The target is an SH2 domain-containing protein from a Chlamydiota bacterium, possibly just one domain of it.

Target sequence: MATFLNFSRAQEDNLKCVDFDVNAALRKNAWCPNLDPCKAEELLYSKPVYTYLLRPNMIGRGFSISFVHPNGTIHHDNFTLIDPRYGIWHNGNGSHVGKLEKVLCDMMECTPFDLKPLK

Starting binder: DLEEFLRELVELMKGGNRKERKRLLKDLEDILKDLGVDKKTREKIMARMREVVKRLDEEARRQ

Every structure and binding outcome here comes from computational prediction, and none has been measured at the bench.

## Positions 3 and 31

What happens if the binder swaps E to Q at position 3 and I to V at position 31?

Prediction: The variant ranks higher and becomes the parent, the design that stays in place until another outranks it.

In helix 1, E3 hydrogen-bonds to the backbone of target F4, whereas Q3 only grazes target L5 and E12. In helix 2, the smaller V31 keeps target I88 and V97 but loses G98. Binder D1 no longer sits near target E12, so less charge repulsion may help, though neither swap can be credited alone.

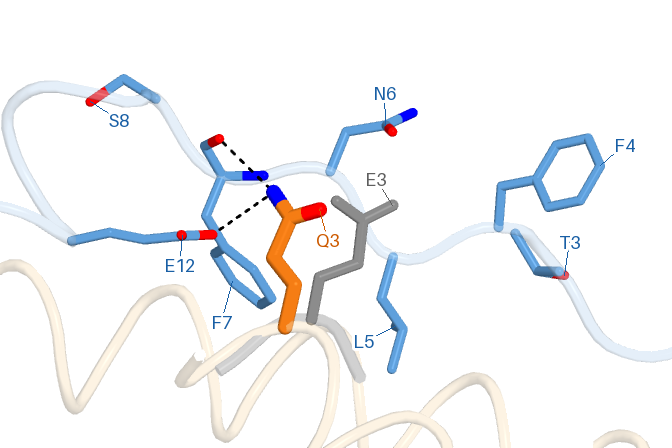
E to Q at position 3 near target F4, L5 and E12, with the old side chain gray, the new one orange and target residues blue. Here and below, any dashes link polar atoms that lie close in one sampled model; the discussion ignores those that don't recur across predictions.

## Positions 2, 35 and 45

How does the parent take L to T at position 2, L to I at 35 and I to L at 45?

Prediction: Affinity is predicted to be lower.

T2 touches target F7 as well as L15, and I35 keeps target Y86. In helix 3, however, L45 gives up the packing of I45 against target F7. Binder D1 also trades a salt bridge with target R85 for a place near the like-charged E12. Either loss could matter.

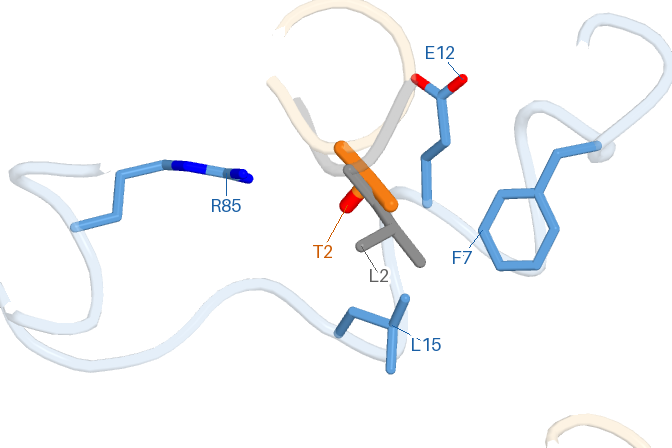
L to T at position 2, with target F7, E12, L15 and R85.

## Positions 48 and 52

What about R to Q at position 48 and V to I at 52, both in helix 3?

Prediction: The variant ranks level with the parent and is not kept.

R48 hydrogen-bonds to the backbone of target F4. Q48 packs against that residue instead, and I52 newly reaches it, while binder D1 loses target R85. Added packing may offset the lost polar contacts.

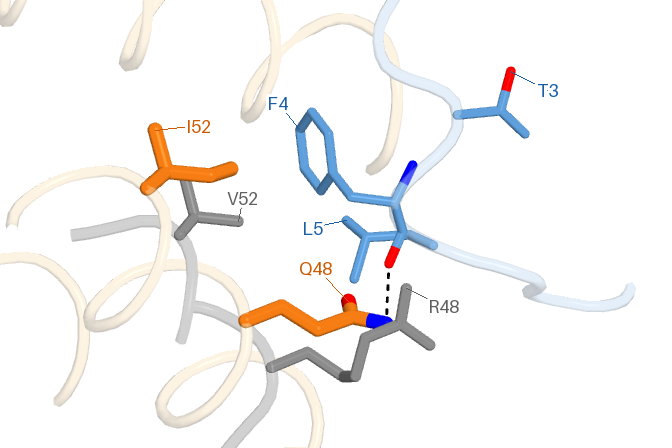
R to Q at position 48 and V to I at 52, with target T3, F4 and L5.

## Positions 20, 24 and 41

Where do E to M at position 20, L to I at 24 and T to S at 41 lead?

Prediction: This variant scores below the parent.

M20 still rests on target S95, and S41 gains target F7. But L24 spans target S95 and V97, while I24, branched closer to its backbone, reaches only V97. Binder D1 again loses target R85, and binder E8 approaches the like-charged target D83, leaving several possible causes.

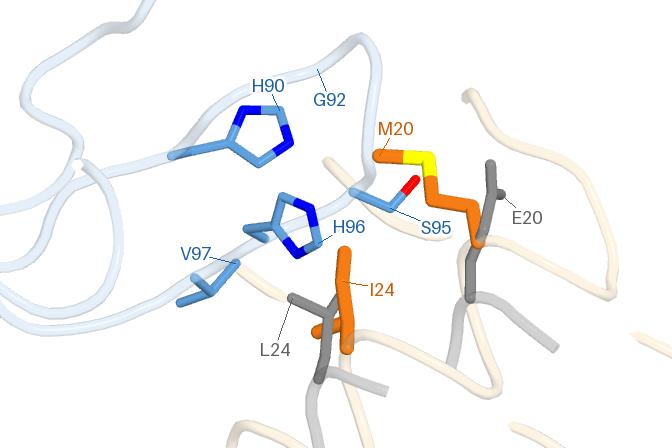
L to I at position 24 and E to M at 20, with target S95, H96 and V97.

## Positions 6, 24 and 59

Now take L to Y at position 6, L to I at 24 and E to D at 59. What follows?

Prediction: The variant ranks far lower.

No reliable bound arrangement emerges, so there are no new contacts to read. The previous variant kept a pose with I24, and E59 has no steady target contact. Suspicion falls on the bulky tyrosine, which may not fit where L6 brushes target L5.

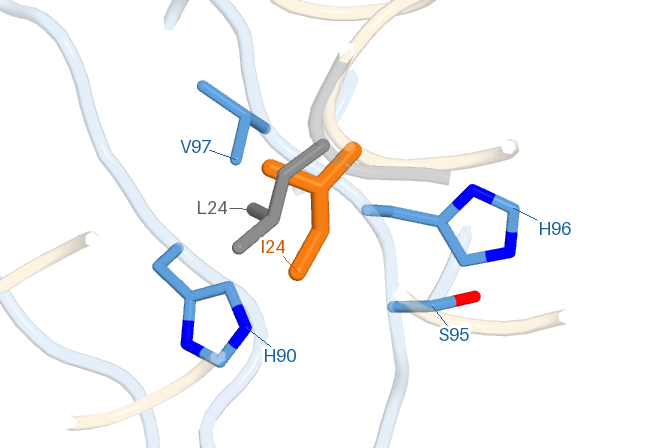
L to I at position 24, with target H90, S95, H96 and V97.

## Positions 1 and 12

What comes of D to S at position 1 with L to I at 12?

Prediction: Predicted affinity is higher, and this is the new parent.

D1 forms a salt bridge with target R85, while S1 only skims target E12, D83 and Y86. Position 12 keeps target H90, and binder K44 gains target L5. The salt bridge is evidently dispensable. A neutral residue may sit more easily near the target's acidic side chains, although I12 could also contribute.

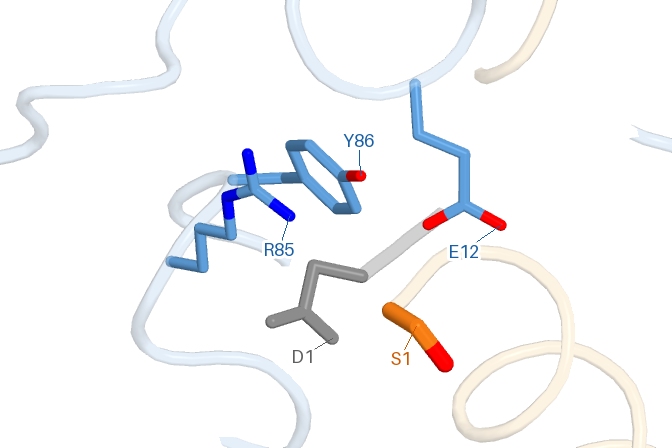
D to S at position 1, with target E12, R85 and Y86.

## Positions 2 and 9

How does helix 1 respond to L to S at position 2 and L to D at 9?

Prediction: It scores far below the parent.

The complex has no dependable pose. L2 had packed against target F7, with a backbone hydrogen bond to target E12, and serine offers little nonpolar surface in its place. L9 has no steady target contact, but a charge there might disturb the binder's own packing.

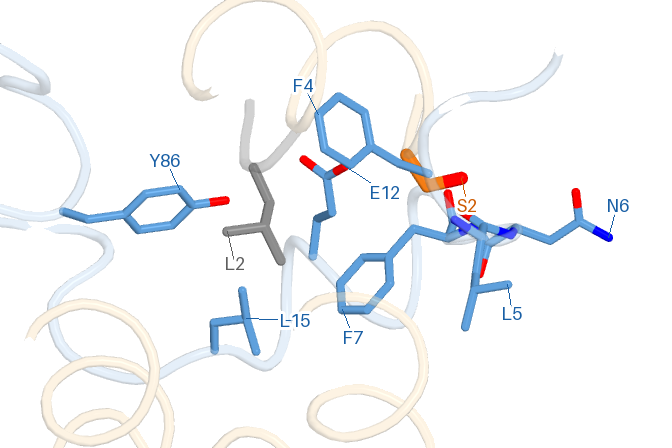
L to S at position 2, laid onto the parent's pose, with target F7, E12 and L15.

## Positions 2, 9 and 24

What if the swaps are L to Y at position 2, L to I at 9 and L to I at 24?

Prediction: The variant ranks lower.

Y2 spreads over target F7, L15 and Y86, I9 reaches target V97, and I24 keeps the contacts of L24. Yet binder F5 loses target I82 and V97, and Y2 lacks the backbone bond to target E12. Gains in one place may shift helix 1 at the expense of another.

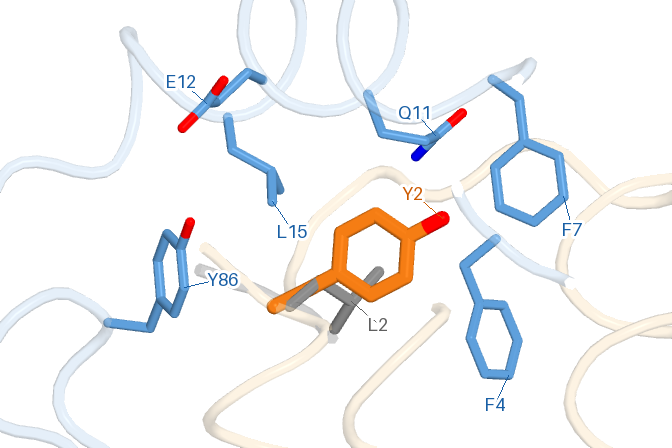
L to Y at position 2, with target F7, L15 and Y86.

## Position 5

What does a lone swap, F to L at position 5, do?

Prediction: It scores above the parent and takes its place.

F5 lies against target I82, D83, I88 and V97. Leucine keeps all but V97, which binder L9 now reaches. Here the swap itself earns the credit. A smaller side chain probably lets helix 1 settle more comfortably on this largely nonpolar patch.

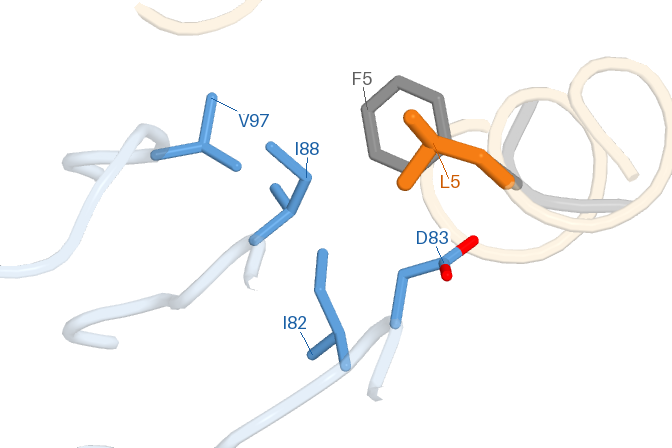
F to L at position 5, with target I82, D83, I88 and V97.

## Positions 20 and 27

How does helix 2 fare with E to N at position 20 and D to W at 27?

Prediction: Predicted affinity is far lower.

No trustworthy pose remains. E20 simply leans on target S95, whereas D27 hydrogen-bonds to the backbone of target V97 and forms a salt bridge with target K102. Tryptophan is bulky, uncharged and unable to accept such a bond, making it the likelier cause.

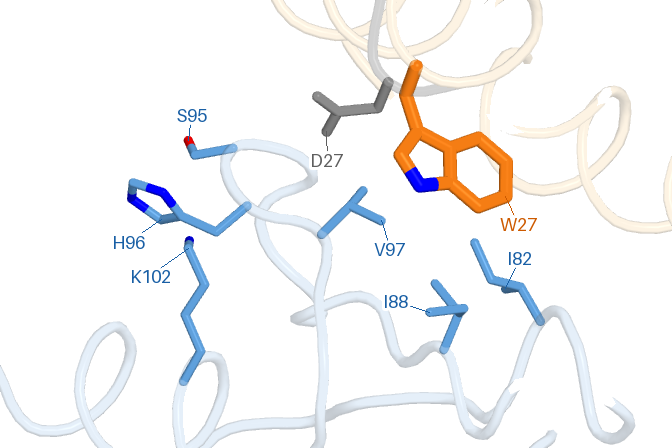
D to W at position 27, with target H96, V97 and K102.

## Positions 5 and 20

Suppose we combine L to F at position 5 with E to Q at 20. What then?

Prediction: The pair ranks below the parent.

Q20 adds a hydrogen bond to target S95. F5 reclaims target V97, and binder L9 loses it. This mirrors the lone swap at position 5, so the returning ring probably explains the drop.

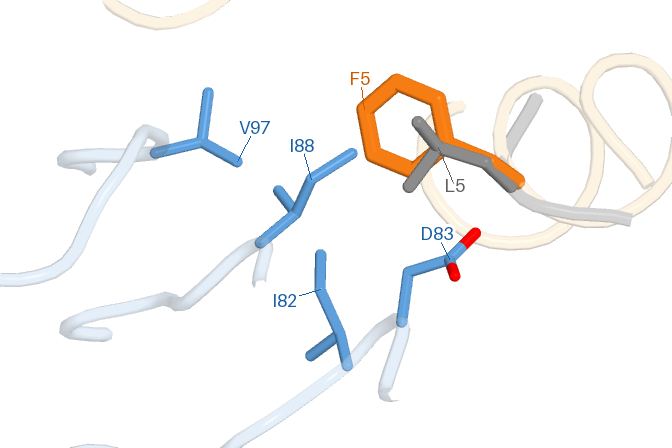
L to F at position 5, with target I82, D83, I88 and V97.

## Positions 6 and 9

What is the effect of L to V at position 6 and L to N at 9?

Prediction: The variant falls far down the ranking.

L6 packs against target L5 and F7, but V6 only grazes target A2 and L5. Polar N9 hardly reaches target V97, where L9 had packed, and binder L5 loses target I82. Helix 1 seems to need nonpolar side chains long enough to meet the target.

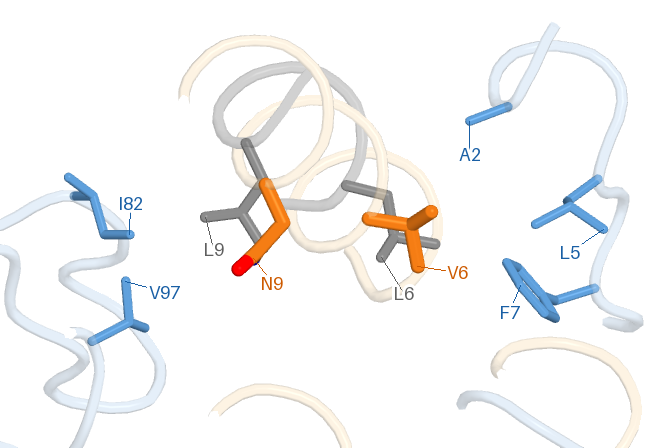
L to V at position 6 and L to N at 9, with target L5, F7 and V97.

## Positions 18, 20 and 35

What do R to E at position 18, E to Q at 20 and L to I at 35 bring?

Prediction: Expected affinity is about unchanged, and the parent stays.

Position 18 makes no steady target contact with either charge. I35, like L35, packs against target Y86 and shares a backbone hydrogen bond with target K16. Q20 bonds to target S95 with no net gain, perhaps because a surface hydrogen bond merely replaces one to water.

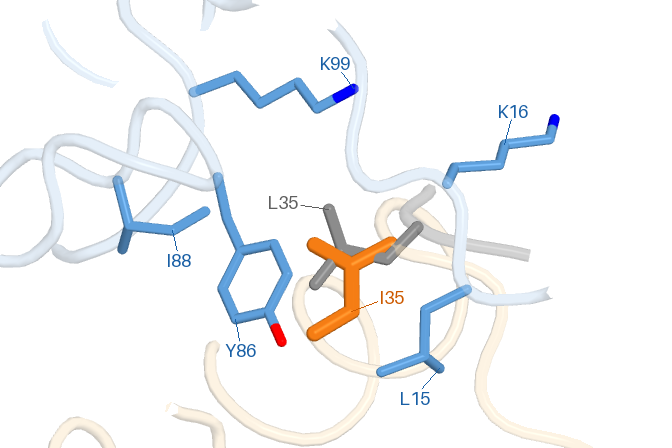
L to I at position 35, with target K16 and Y86.

## Positions 6, 34 and 37

Consider L to V at position 6, D to S at 34 and V to I at 37. Where does that rank?

Prediction: It ranks lower than the parent.

V6 touches target F4 and L5 but loses F7, and binder L2 slips off target L15. Position 34 meets the target only lightly either way, and I37 in the loop keeps target L15. Valine at 6 again accompanies a decline, which suggests it is too short.

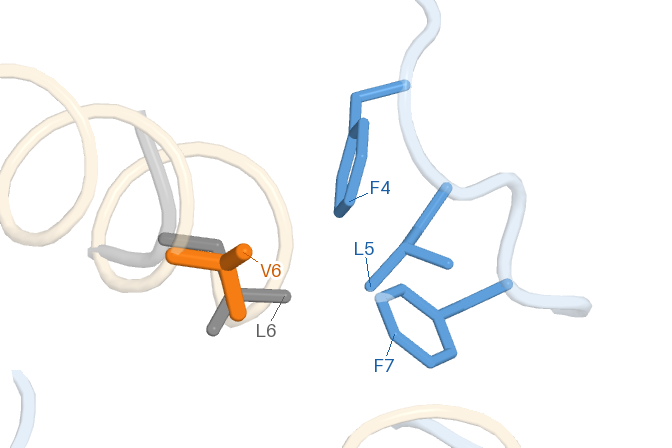
L to V at position 6, with target F4, L5 and F7.

## Positions 7 and 20

How about R to M at position 7 with E to Q at 20?

Prediction: The variant scores about even with the parent and is set aside.

Unlike R7, M7 settles against target F4, and Q20 again bonds to target S95. The contacts look richer, and do not explain why the ranking stays put.

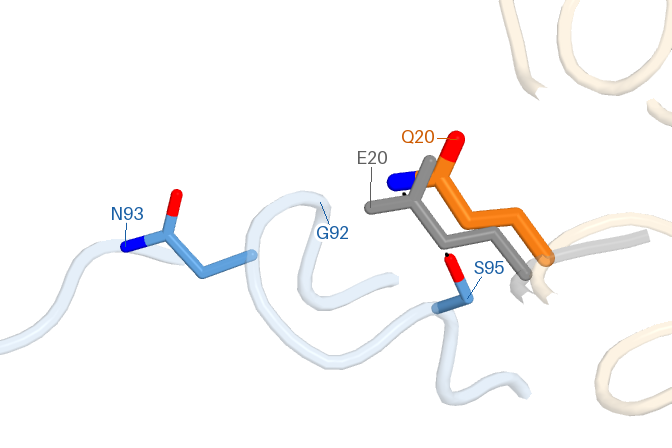
E to Q at position 20, with target G92, N93 and S95.

## Positions 38 and 52

What follows from D to A at position 38 and V to T at 52?

Prediction: The ranking barely moves, so the parent remains.

Position 38, in the loop, has no steady target contact before or after. The more polar T52 loosens the packing of V52 on target F4, while binder Q3 gains that residue. The contact from position 52 appears to be optional.

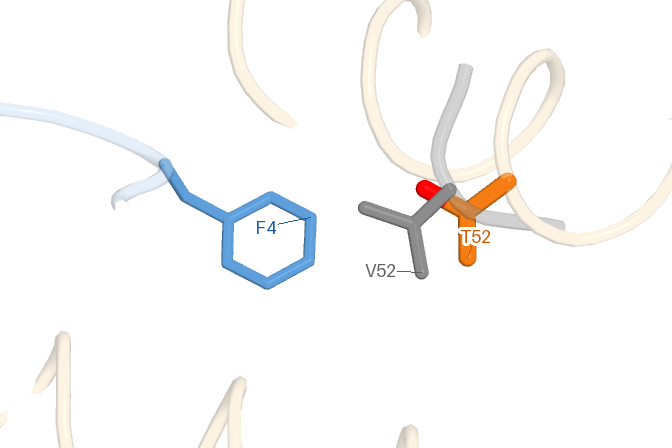
V to T at position 52, with target F4.

## Positions 9, 20 and 35

What results from L to M at position 9, E to Q at 20 and L to I at 35?

Prediction: The variant ranks higher and becomes the parent.

M9 keeps target V97, Q20 bonds to target S95, and I35 keeps target Y86 and K16. Binder E8 takes over target I82 from binder L5. Q20 and I35 brought no gain earlier alongside E18, which points to the flexible methionine without isolating it.

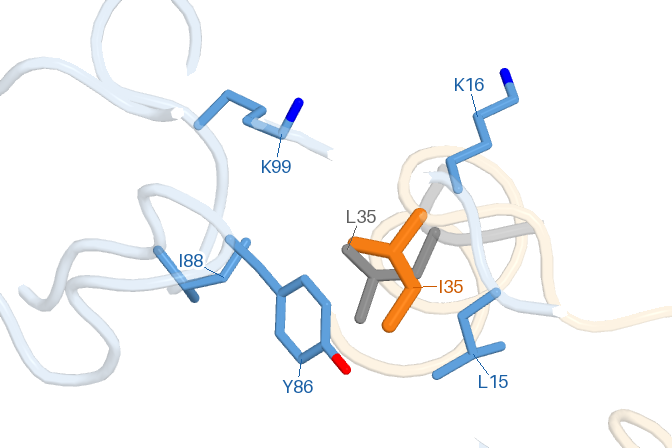
L to I at position 35, with target L15, K16 and Y86.

## Positions 35 and 36

How does the end of helix 2 take I to Y at position 35 and G to R at 36?

Prediction: This variant scores far below the parent.

Y35 keeps target Y86, reaches I88 and hydrogen-bonds to D83, but the backbone bond to target K16 disappears. R36 lacks even the light touch of G36 on target L15 and K16, and binder L6 and M49 lose target F4. The larger side chains may distort the turn, where glycine allows unusual backbone angles.

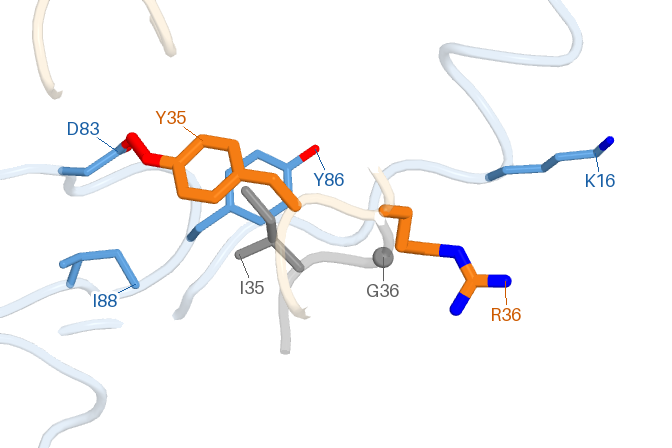
I to Y at position 35 and G to R at 36, with target K16, D83, Y86 and I88.

## Positions 1, 3 and 36

What happens with S to L at position 1, Q to S at 3 and G to S at 36?

Prediction: Modelled affinity is lower.

Position 1 still only skims the target. S3 loses the hydrogen bond from Q3 to the backbone of target L5. S36 makes no steady contact, and binder I35 again loses its backbone bond to target K16. That loss accompanies both replacements of G36, suggesting that glycine shapes this turn.

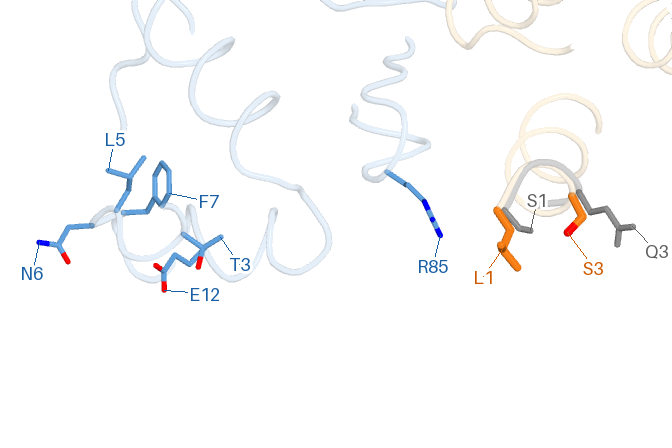
S to L at position 1 and Q to S at 3, with target L5, E12 and R85.

## What the predictions favor

The best design is the parent that gained M9, Q20 and I35, and it also carries S1, Q3, L5, I12 and V31. It ranks far above the start, with a confidently predicted interface.

Final binder: SLQELLREMVEIMKGGNRKQRKRLLKDLEDVLKDIGVDKKTREKIMARMREVVKRLDEEARRQ

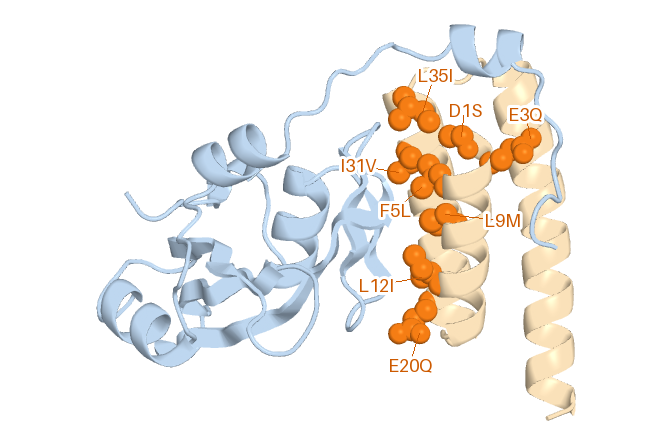
The whole final complex, with the target pale blue, the binder pale orange and the side chains that differ from the start as orange spheres.

The predictions favor medium-sized nonpolar side chains in helix 1: binder L2 on target F7 and L15, L5 on target I88, L6 on target F4, M9 on target V97 and I12 on target H90. Leucine over phenylalanine at position 5 is the one preference shown by a lone swap, and the rest are inferred from combinations.

In helix 2, binder L24, V31 and I35 continue the packing over target V97, I88 and Y86. Binder D27 supplies a small acid for the target's V97 backbone and K102, while G36 appears to preserve the backbone bond from I35 to target K16. Helix 3 covers target F4 and F7, with I45 on the latter.

The predictions disfavor small polar residues at binder positions 2 and 9, valine at 6, replacement of G36, and aromatic bulk at 2, 5, 6, 27 or 35. An added contact is no guarantee of higher predicted affinity, especially when neighboring contacts are lost with it.